Q: The target is N-(5'-phosphoribosyl)anthranilate isomerase from Rhodobacterales, possibly just one domain of it: MTQLRPVTANDQWLNQIFAAKSVQTGGVVRRQVEDVDRKIGRAALELEVRRRGFHLVEAGGQYIVICTRAPLRVLV

The starting binder is a nanobody, numbered sequentially like the target: QVQLVESGGGLAQAGGSLRLSCAASGRISSSYDMAWFRQPPGKEREFVAAGLKDYDSTYYADSVKGRFTISRDNAKNTVYLQMNSLKPEDTAVYYCAALRRGASIFSYSYNYWGQGTQVTVSS

The two are predicted to dock like this:
């Protein structure tokens, strides 16, 4: 059998990022770099963001998920 | 109704190499991406590597970058993890996963998971 393990703390933590109303409205979700790196690692967040077609930037000690599939344009 | 079967685990010396295989049976739709996770002793499952079909891109945890390589044989419906320069810290049960789009990469309910294969790296 390939399934039926309980939901883990890491699964719940990651799901809270992408269950937010900001995801439905094309908004932003911010998380501390240190928390992401400790809980799931940057690569796991990158993978999740890419699979959704969203954008991920790092600034000011935070990972910032921009929850839109529209192209990103950096003005400054 | 997908079964994922890992093989190729075992005992290795530090600095050595192992290649894990994950054969998928049943119907895996194109909406799944193949990945490897691992669970070290006493720790929660952690992400190791994934390949995304739609973007033809690969992702690796920082701890394995440059040492591990994920690859796929589409004809055999099999994904591999080449593990080089092994360290004792790589000791874990390694799980193959088929990750459903729209679900968290850690979801047990929406993703398919293999039973795991033990990798032990001695110093």

A: Every structure and binding effect discussed here comes from computation, and none is measured.

Q: Good or bad for predicted binding: Y55G with Y108L in the binder?

A: Very bad. In the starting design, Y55 in CDR2 has no steady partner, while Y108 in CDR3 rests against target P6 and V7. The mutant cannot be placed reliably on the target, and neither replacement can be blamed individually.

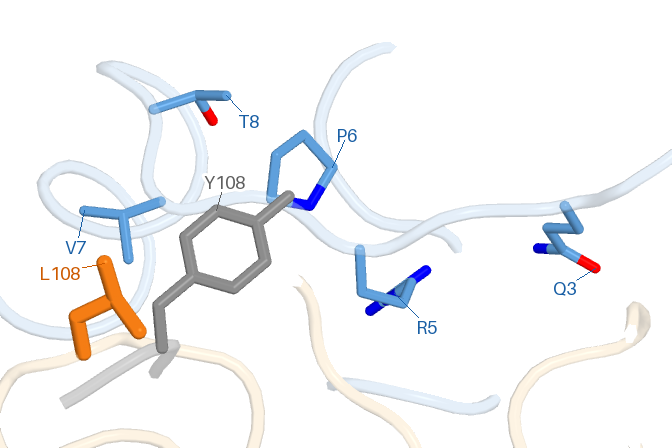
Y108L near target R5, P6, V7 and T8, with the old side chain gray, the new one orange and target residues blue. The close-ups each come from a single predicted structure, whose polar contacts are dashed; the discussion ignores those that don't recur across predictions.

Q: Verdict on L99I?

A: Predicted to be strongly detrimental. L99 in CDR3 hydrogen-bonds through its backbone to target R51, and with isoleucine no dependable binding geometry emerges. Branching next to the backbone may disturb the loop shape this bond needs.

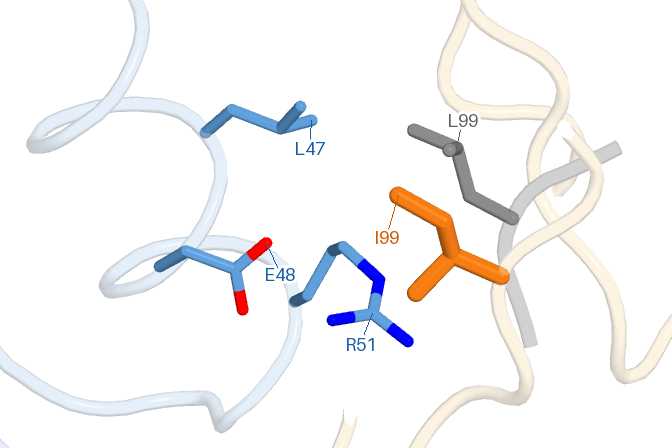
L99I with target L47, E48 and R51.

Q: What happens to binding when the binder carries A50V and I105Y?

A: It is predicted to deteriorate sharply. A50 in CDR2 just grazes target L47. I105 in CDR3 nestles against target L14, L47 and E48, with a backbone hydrogen bond to E48. Both replacements add bulk near the same leucine, so crowding may be why the mutant finds no convincing position.

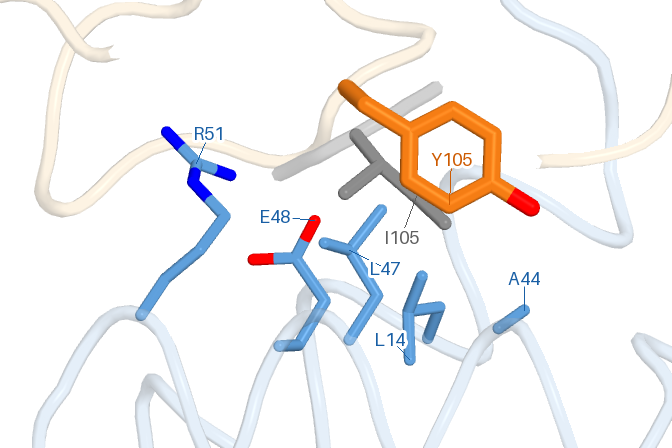
I105Y with target L14, A44, L47, E48 and R51.

Q: How would you tag R101P: better, worse or tie?

A: Better, by prediction, so it becomes the working design. Arginine and proline alike only brush target R51 from this CDR3 position. Binder S104 gains a hydrogen bond to target E48, while binder A103, Y95 and Y108 lose contacts with target R51, R5 and V7, respectively. Proline may stiffen the loop, and removing a positive charge near R51 could also help.

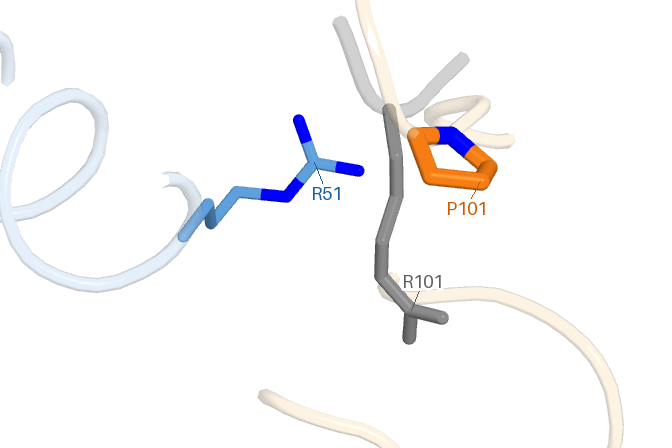
R101P beside target R51.

Q: Is complex formation favoured or disfavoured by I105L?

A: Disfavoured, in the prediction. Leucine keeps isoleucine's contacts with target A44, L47 and E48, including the backbone bond. However, binder S104 loses its bond to E48, and binder F106 parts from A44. Isoleucine's shape seems to seat its loop neighbours better.

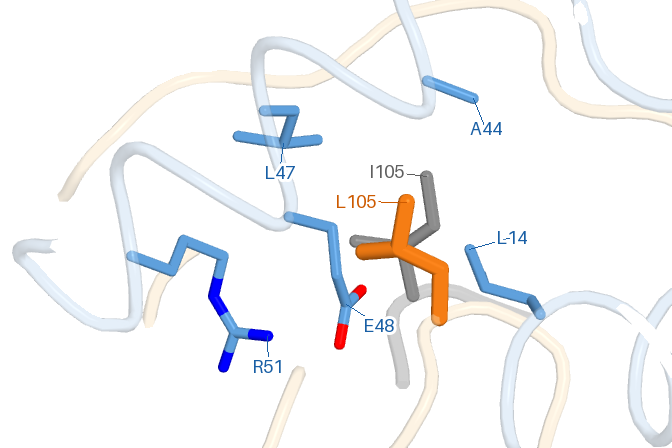
I105L among target L14, A44, L47, E48 and R51.

Q: Weaker or stronger: the binder with Y59L?

A: Predicted weaker. Y59 in CDR2 lies across target E46, L47 and R50, whereas leucine reaches only the first two. Gains elsewhere, including a salt bridge from binder D62 to target R42, do not compensate. A flat ring probably covers this helix surface better.

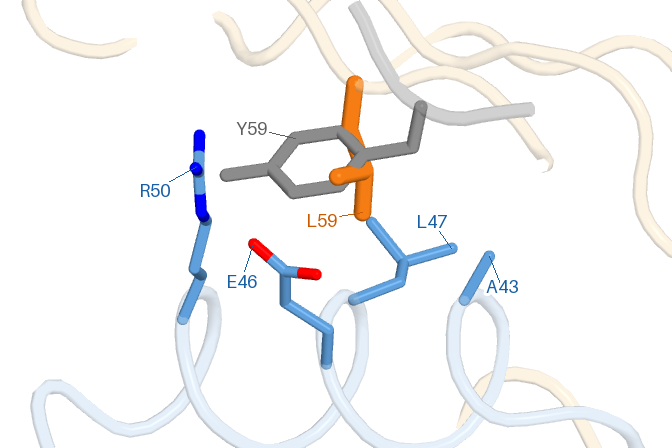
Y59L facing target A43, E46, L47 and R50.

Q: Is L99T good or bad for binding?

A: Very bad, as modelled. In the working design, L99 both leans on target R51 and bonds to it through the backbone, but the mutant has no trustworthy placement. Threonine, like isoleucine, branches beside the backbone, which may be what this position cannot tolerate.

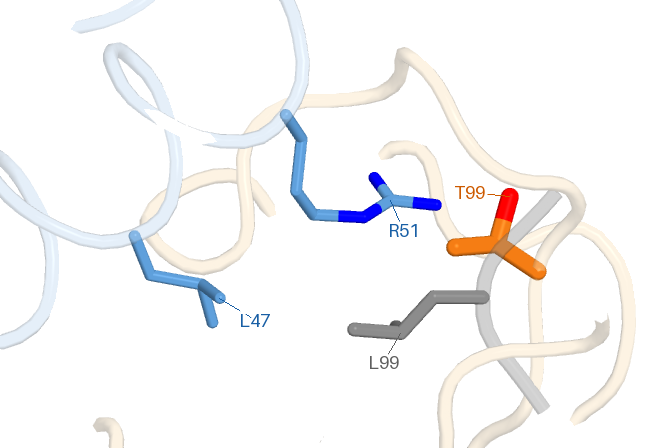
L99T laid onto the earlier design's pose, with target L47 and R51.

Q: What is the verdict on S104G with Y108E?

A: Detrimental, according to the prediction. Serine's hydrogen bond to target E48 gives way to glycine's faint contacts. At binder position 108, tyrosine lies against target R5 and T8, while glutamate meets V7 instead. The binder shifts, and its F106 leaves target I40 and A44. That lost nonpolar contact may matter, but either replacement could be responsible.

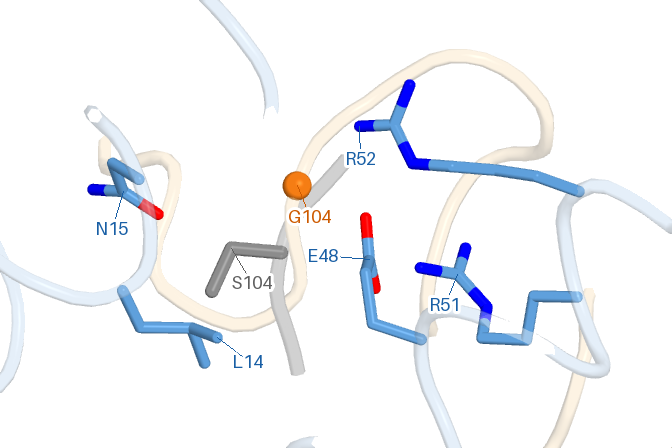
S104G near target L14, N15, E48, R51 and R52.

Q: What happens to binding with A50V alone?

A: It is expected to deteriorate. Alanine and valine both touch target L47, but binder Y59 loses its contact with target E46, and binder L99 and S104 lose hydrogen bonds, though A103 regains one. The larger side chain may nudge its neighbours out of place.

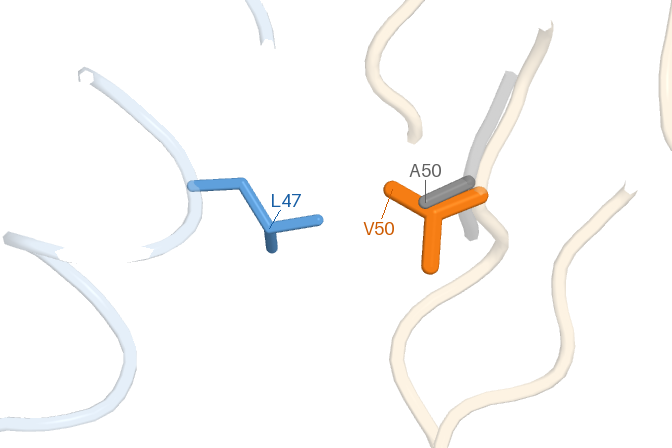
A50V against target L47.

Q: Better, worse or tie for S57P?

A: A predicted tie, so serine stays. Either residue at this CDR2 position only skims target R50, which suggests little is at stake there.

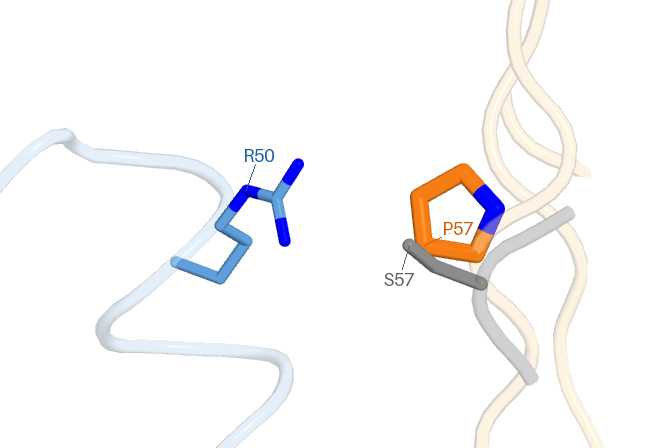
S57P near target R50.

Q: Does R100Y favour or disfavour the complex?

A: It strongly disfavours the modelled complex. R100 in CDR3 makes a backbone hydrogen bond to target R51, and the mutant settles into no credible arrangement. Tyrosine has the same backbone atoms, so the contact alone does not explain this. Its bulky ring might distort the loop.

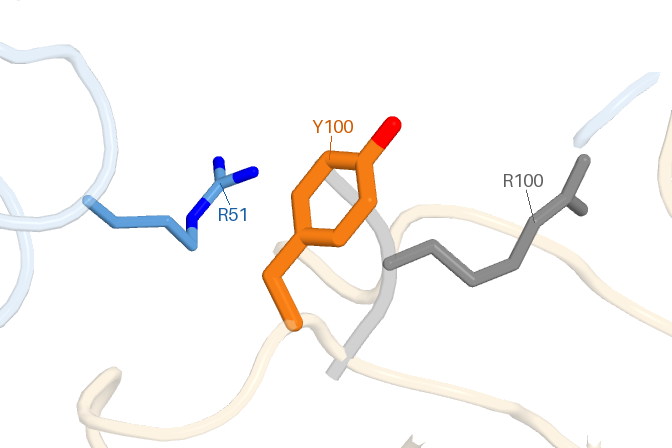
R100Y beside target R51.

Q: Is the binder weaker or stronger with Y55D and A103N?

A: Much weaker, by prediction. Binder Y55 sits at the fringe of target R50, and binder A103 lightly meets target E48, R51 and R52. The mutant's position is left uncertain, and such marginal contacts do not reveal why, or which replacement matters.

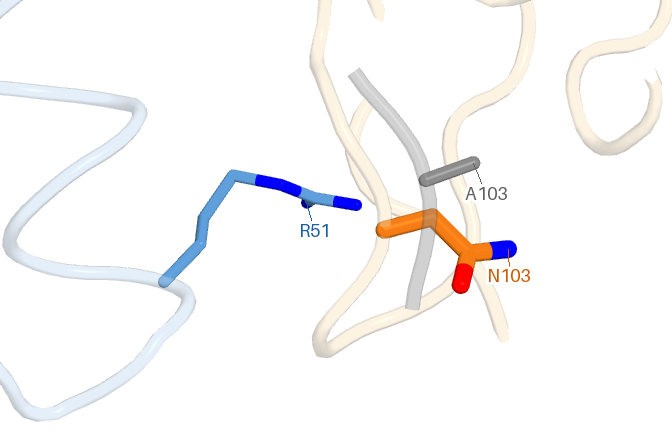
A103N beside target R51.

Q: Good or bad for binding: D33Q?

A: Predicted to be very bad. D33 in CDR1 forms a salt bridge with target R51, and with glutamine no reliable complex appears. Glutamine is longer and uncharged, so the likely cost is the lost charge partner for an arginine that CDR3 also holds.

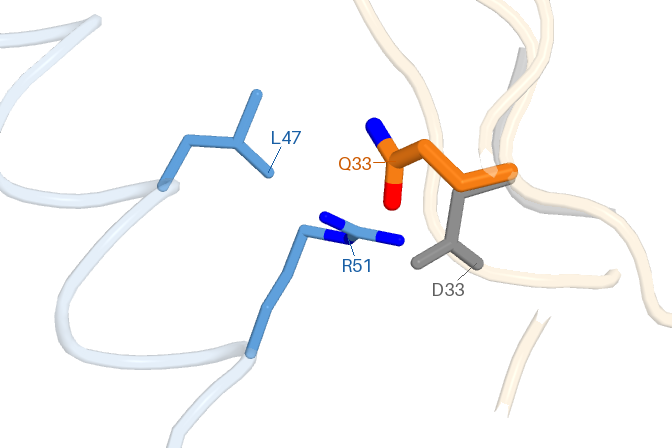
D33Q laid onto the earlier design's pose, with target L47 and R51.

Q: Verdict on Y108L by itself?

A: Beneficial in the prediction, and it joins R101P in the working design. Tyrosine touches target R5 and T8, while leucine keeps only T8, and binder S104 loses its bond to target E48. These contacts do not explain the gain. The earlier collapse with Y55G may therefore reflect that glycine, although R101P was also absent then.

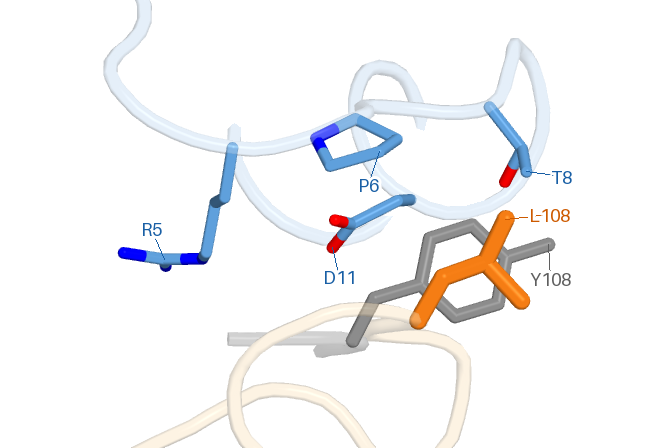
Y108L with target R5, P6, T8 and D11.

Q: What happens to binding when the binder carries Y59F and Y110E?

A: It is predicted to improve, and both enter the working design. Phenylalanine covers target E46, L47 and R50 just as tyrosine does, so the hydroxyl seems dispensable. Position 110 in CDR3 has no steady target contact before or after, and binder A103 recovers its backbone bond to target R51. The credit cannot be divided between the two replacements.

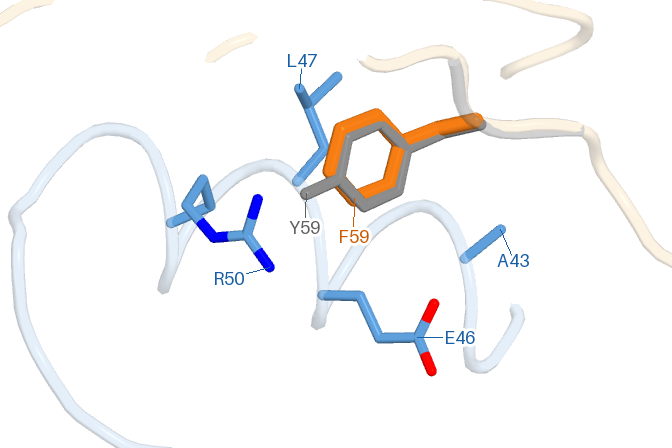
Y59F facing target A43, E46, L47 and R50.

Q: Which tag fits F106Y: better, worse or tie?

A: Worse, as computed. F106 in CDR3 fits among target N10, D11, L14, I40 and A44. Tyrosine keeps all but A44, and binder framework residue R45 loses its backbone hydrogen bond to N10. The added hydroxyl may be awkward in this partly nonpolar hollow between helices.

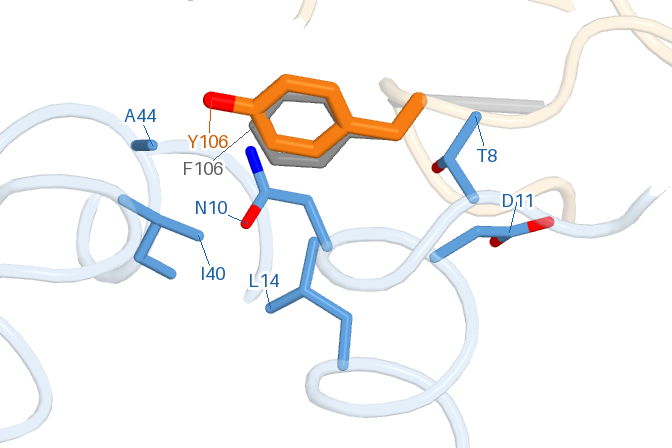
F106Y among target T8, N10, D11, L14, I40 and A44.

Q: Is complex formation favoured or disfavoured by F59W with F106V?

A: Predicted to be disfavoured. Tryptophan preserves the contacts with target E46, L47 and R50, but valine keeps only D11 and L14, giving up N10, I40 and A44. Binder R45 trades its bond to N10 for a salt bridge with D11, and binder S104 loses its bond to D11. An underfilled hollow is a plausible cause, though tryptophan may contribute.

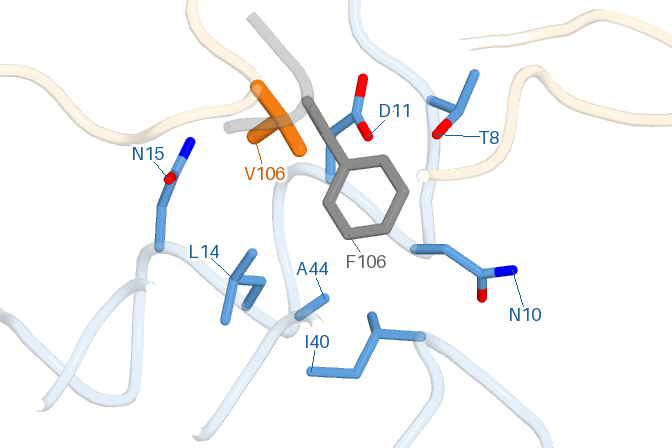
F106V among target T8, N10, D11, L14, N15, I40 and A44.

Q: Weaker or stronger with S107V and S109N?

A: Weaker, the prediction says. Of these CDR3 serines, S107 only grazes target D11 and S109 has no steady partner. Both new side chains reach target L4, and asparagine hydrogen-bonds to the backbone of target Q3 and R5. Meanwhile, binder R45 and F106 lose target N10, and binder S104 switches its bond from target D11 to E48. Gripping the target's possibly flexible tail may not repay the lost hold around N10 and D11.

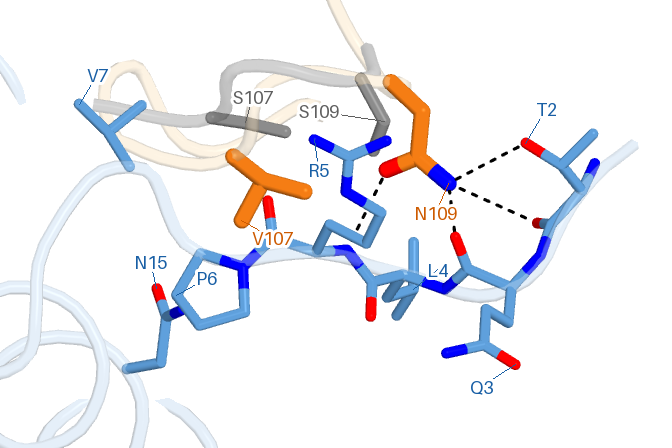
S107V and S109N with target T2 through V7 and N15.

Q: And R100Q, good or bad for binding?

A: Neither, by prediction, so arginine stays. Glutamine keeps the backbone hydrogen bond to target R51. The positive charge thus seems unnecessary, and the trouble with tyrosine more likely concerns shape.

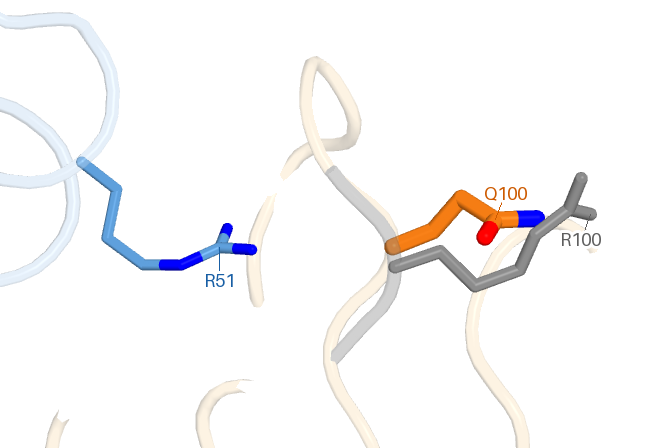
R100Q beside target R51.

Q: Which design comes out best overall?

A: The one carrying R101P, Y108L, Y59F and Y110E. It is predicted to bind far better than the starting nanobody, with moderate confidence in its modelled interface.

Its sequence is: QVQLVESGGGLAQAGGSLRLSCAASGRISSSYDMAWFRQPPGKEREFVAAGLKDYDSTFYADSVKGRFTISRDNAKNTVYLQMNSLKPEDTAVYYCAALRPGASIFSLSENYWGQGTQVTVSS

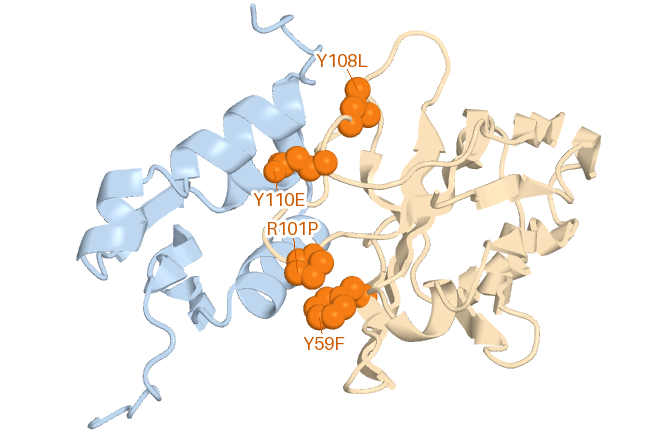
The whole final complex, with the target pale blue, the binder pale orange and side chains that differ from the start as orange spheres.

Q: What does this target want from a binder?

A: The predictions favour a firm hold on target R51, through a salt bridge from binder D33 and backbone hydrogen bonds from binder L99, R100 and A103. Leucine is preferred at binder position 99, while 100 accepts arginine or glutamine, and proline helps at 101.

They also favour well-fitted nonpolar side chains around target L47: framework F47, a small alanine at binder position 50, an aromatic ring at 59 that extends to target R50, and isoleucine at 105. Binder F106 fills the hollow by target L14, I40 and A44, while binder R45 and S104 bond to target N10 and D11. At binder position 108, leucine does better than tyrosine beside target T8.

The predictions argue against neutralising binder D33, branching beside the backbone at 99, enlarging 50, placing tyrosine at 100 or 106, and putting leucine at 59 or 105. They also discourage adding contacts with the target's N-terminal tail at the expense of those with its helices.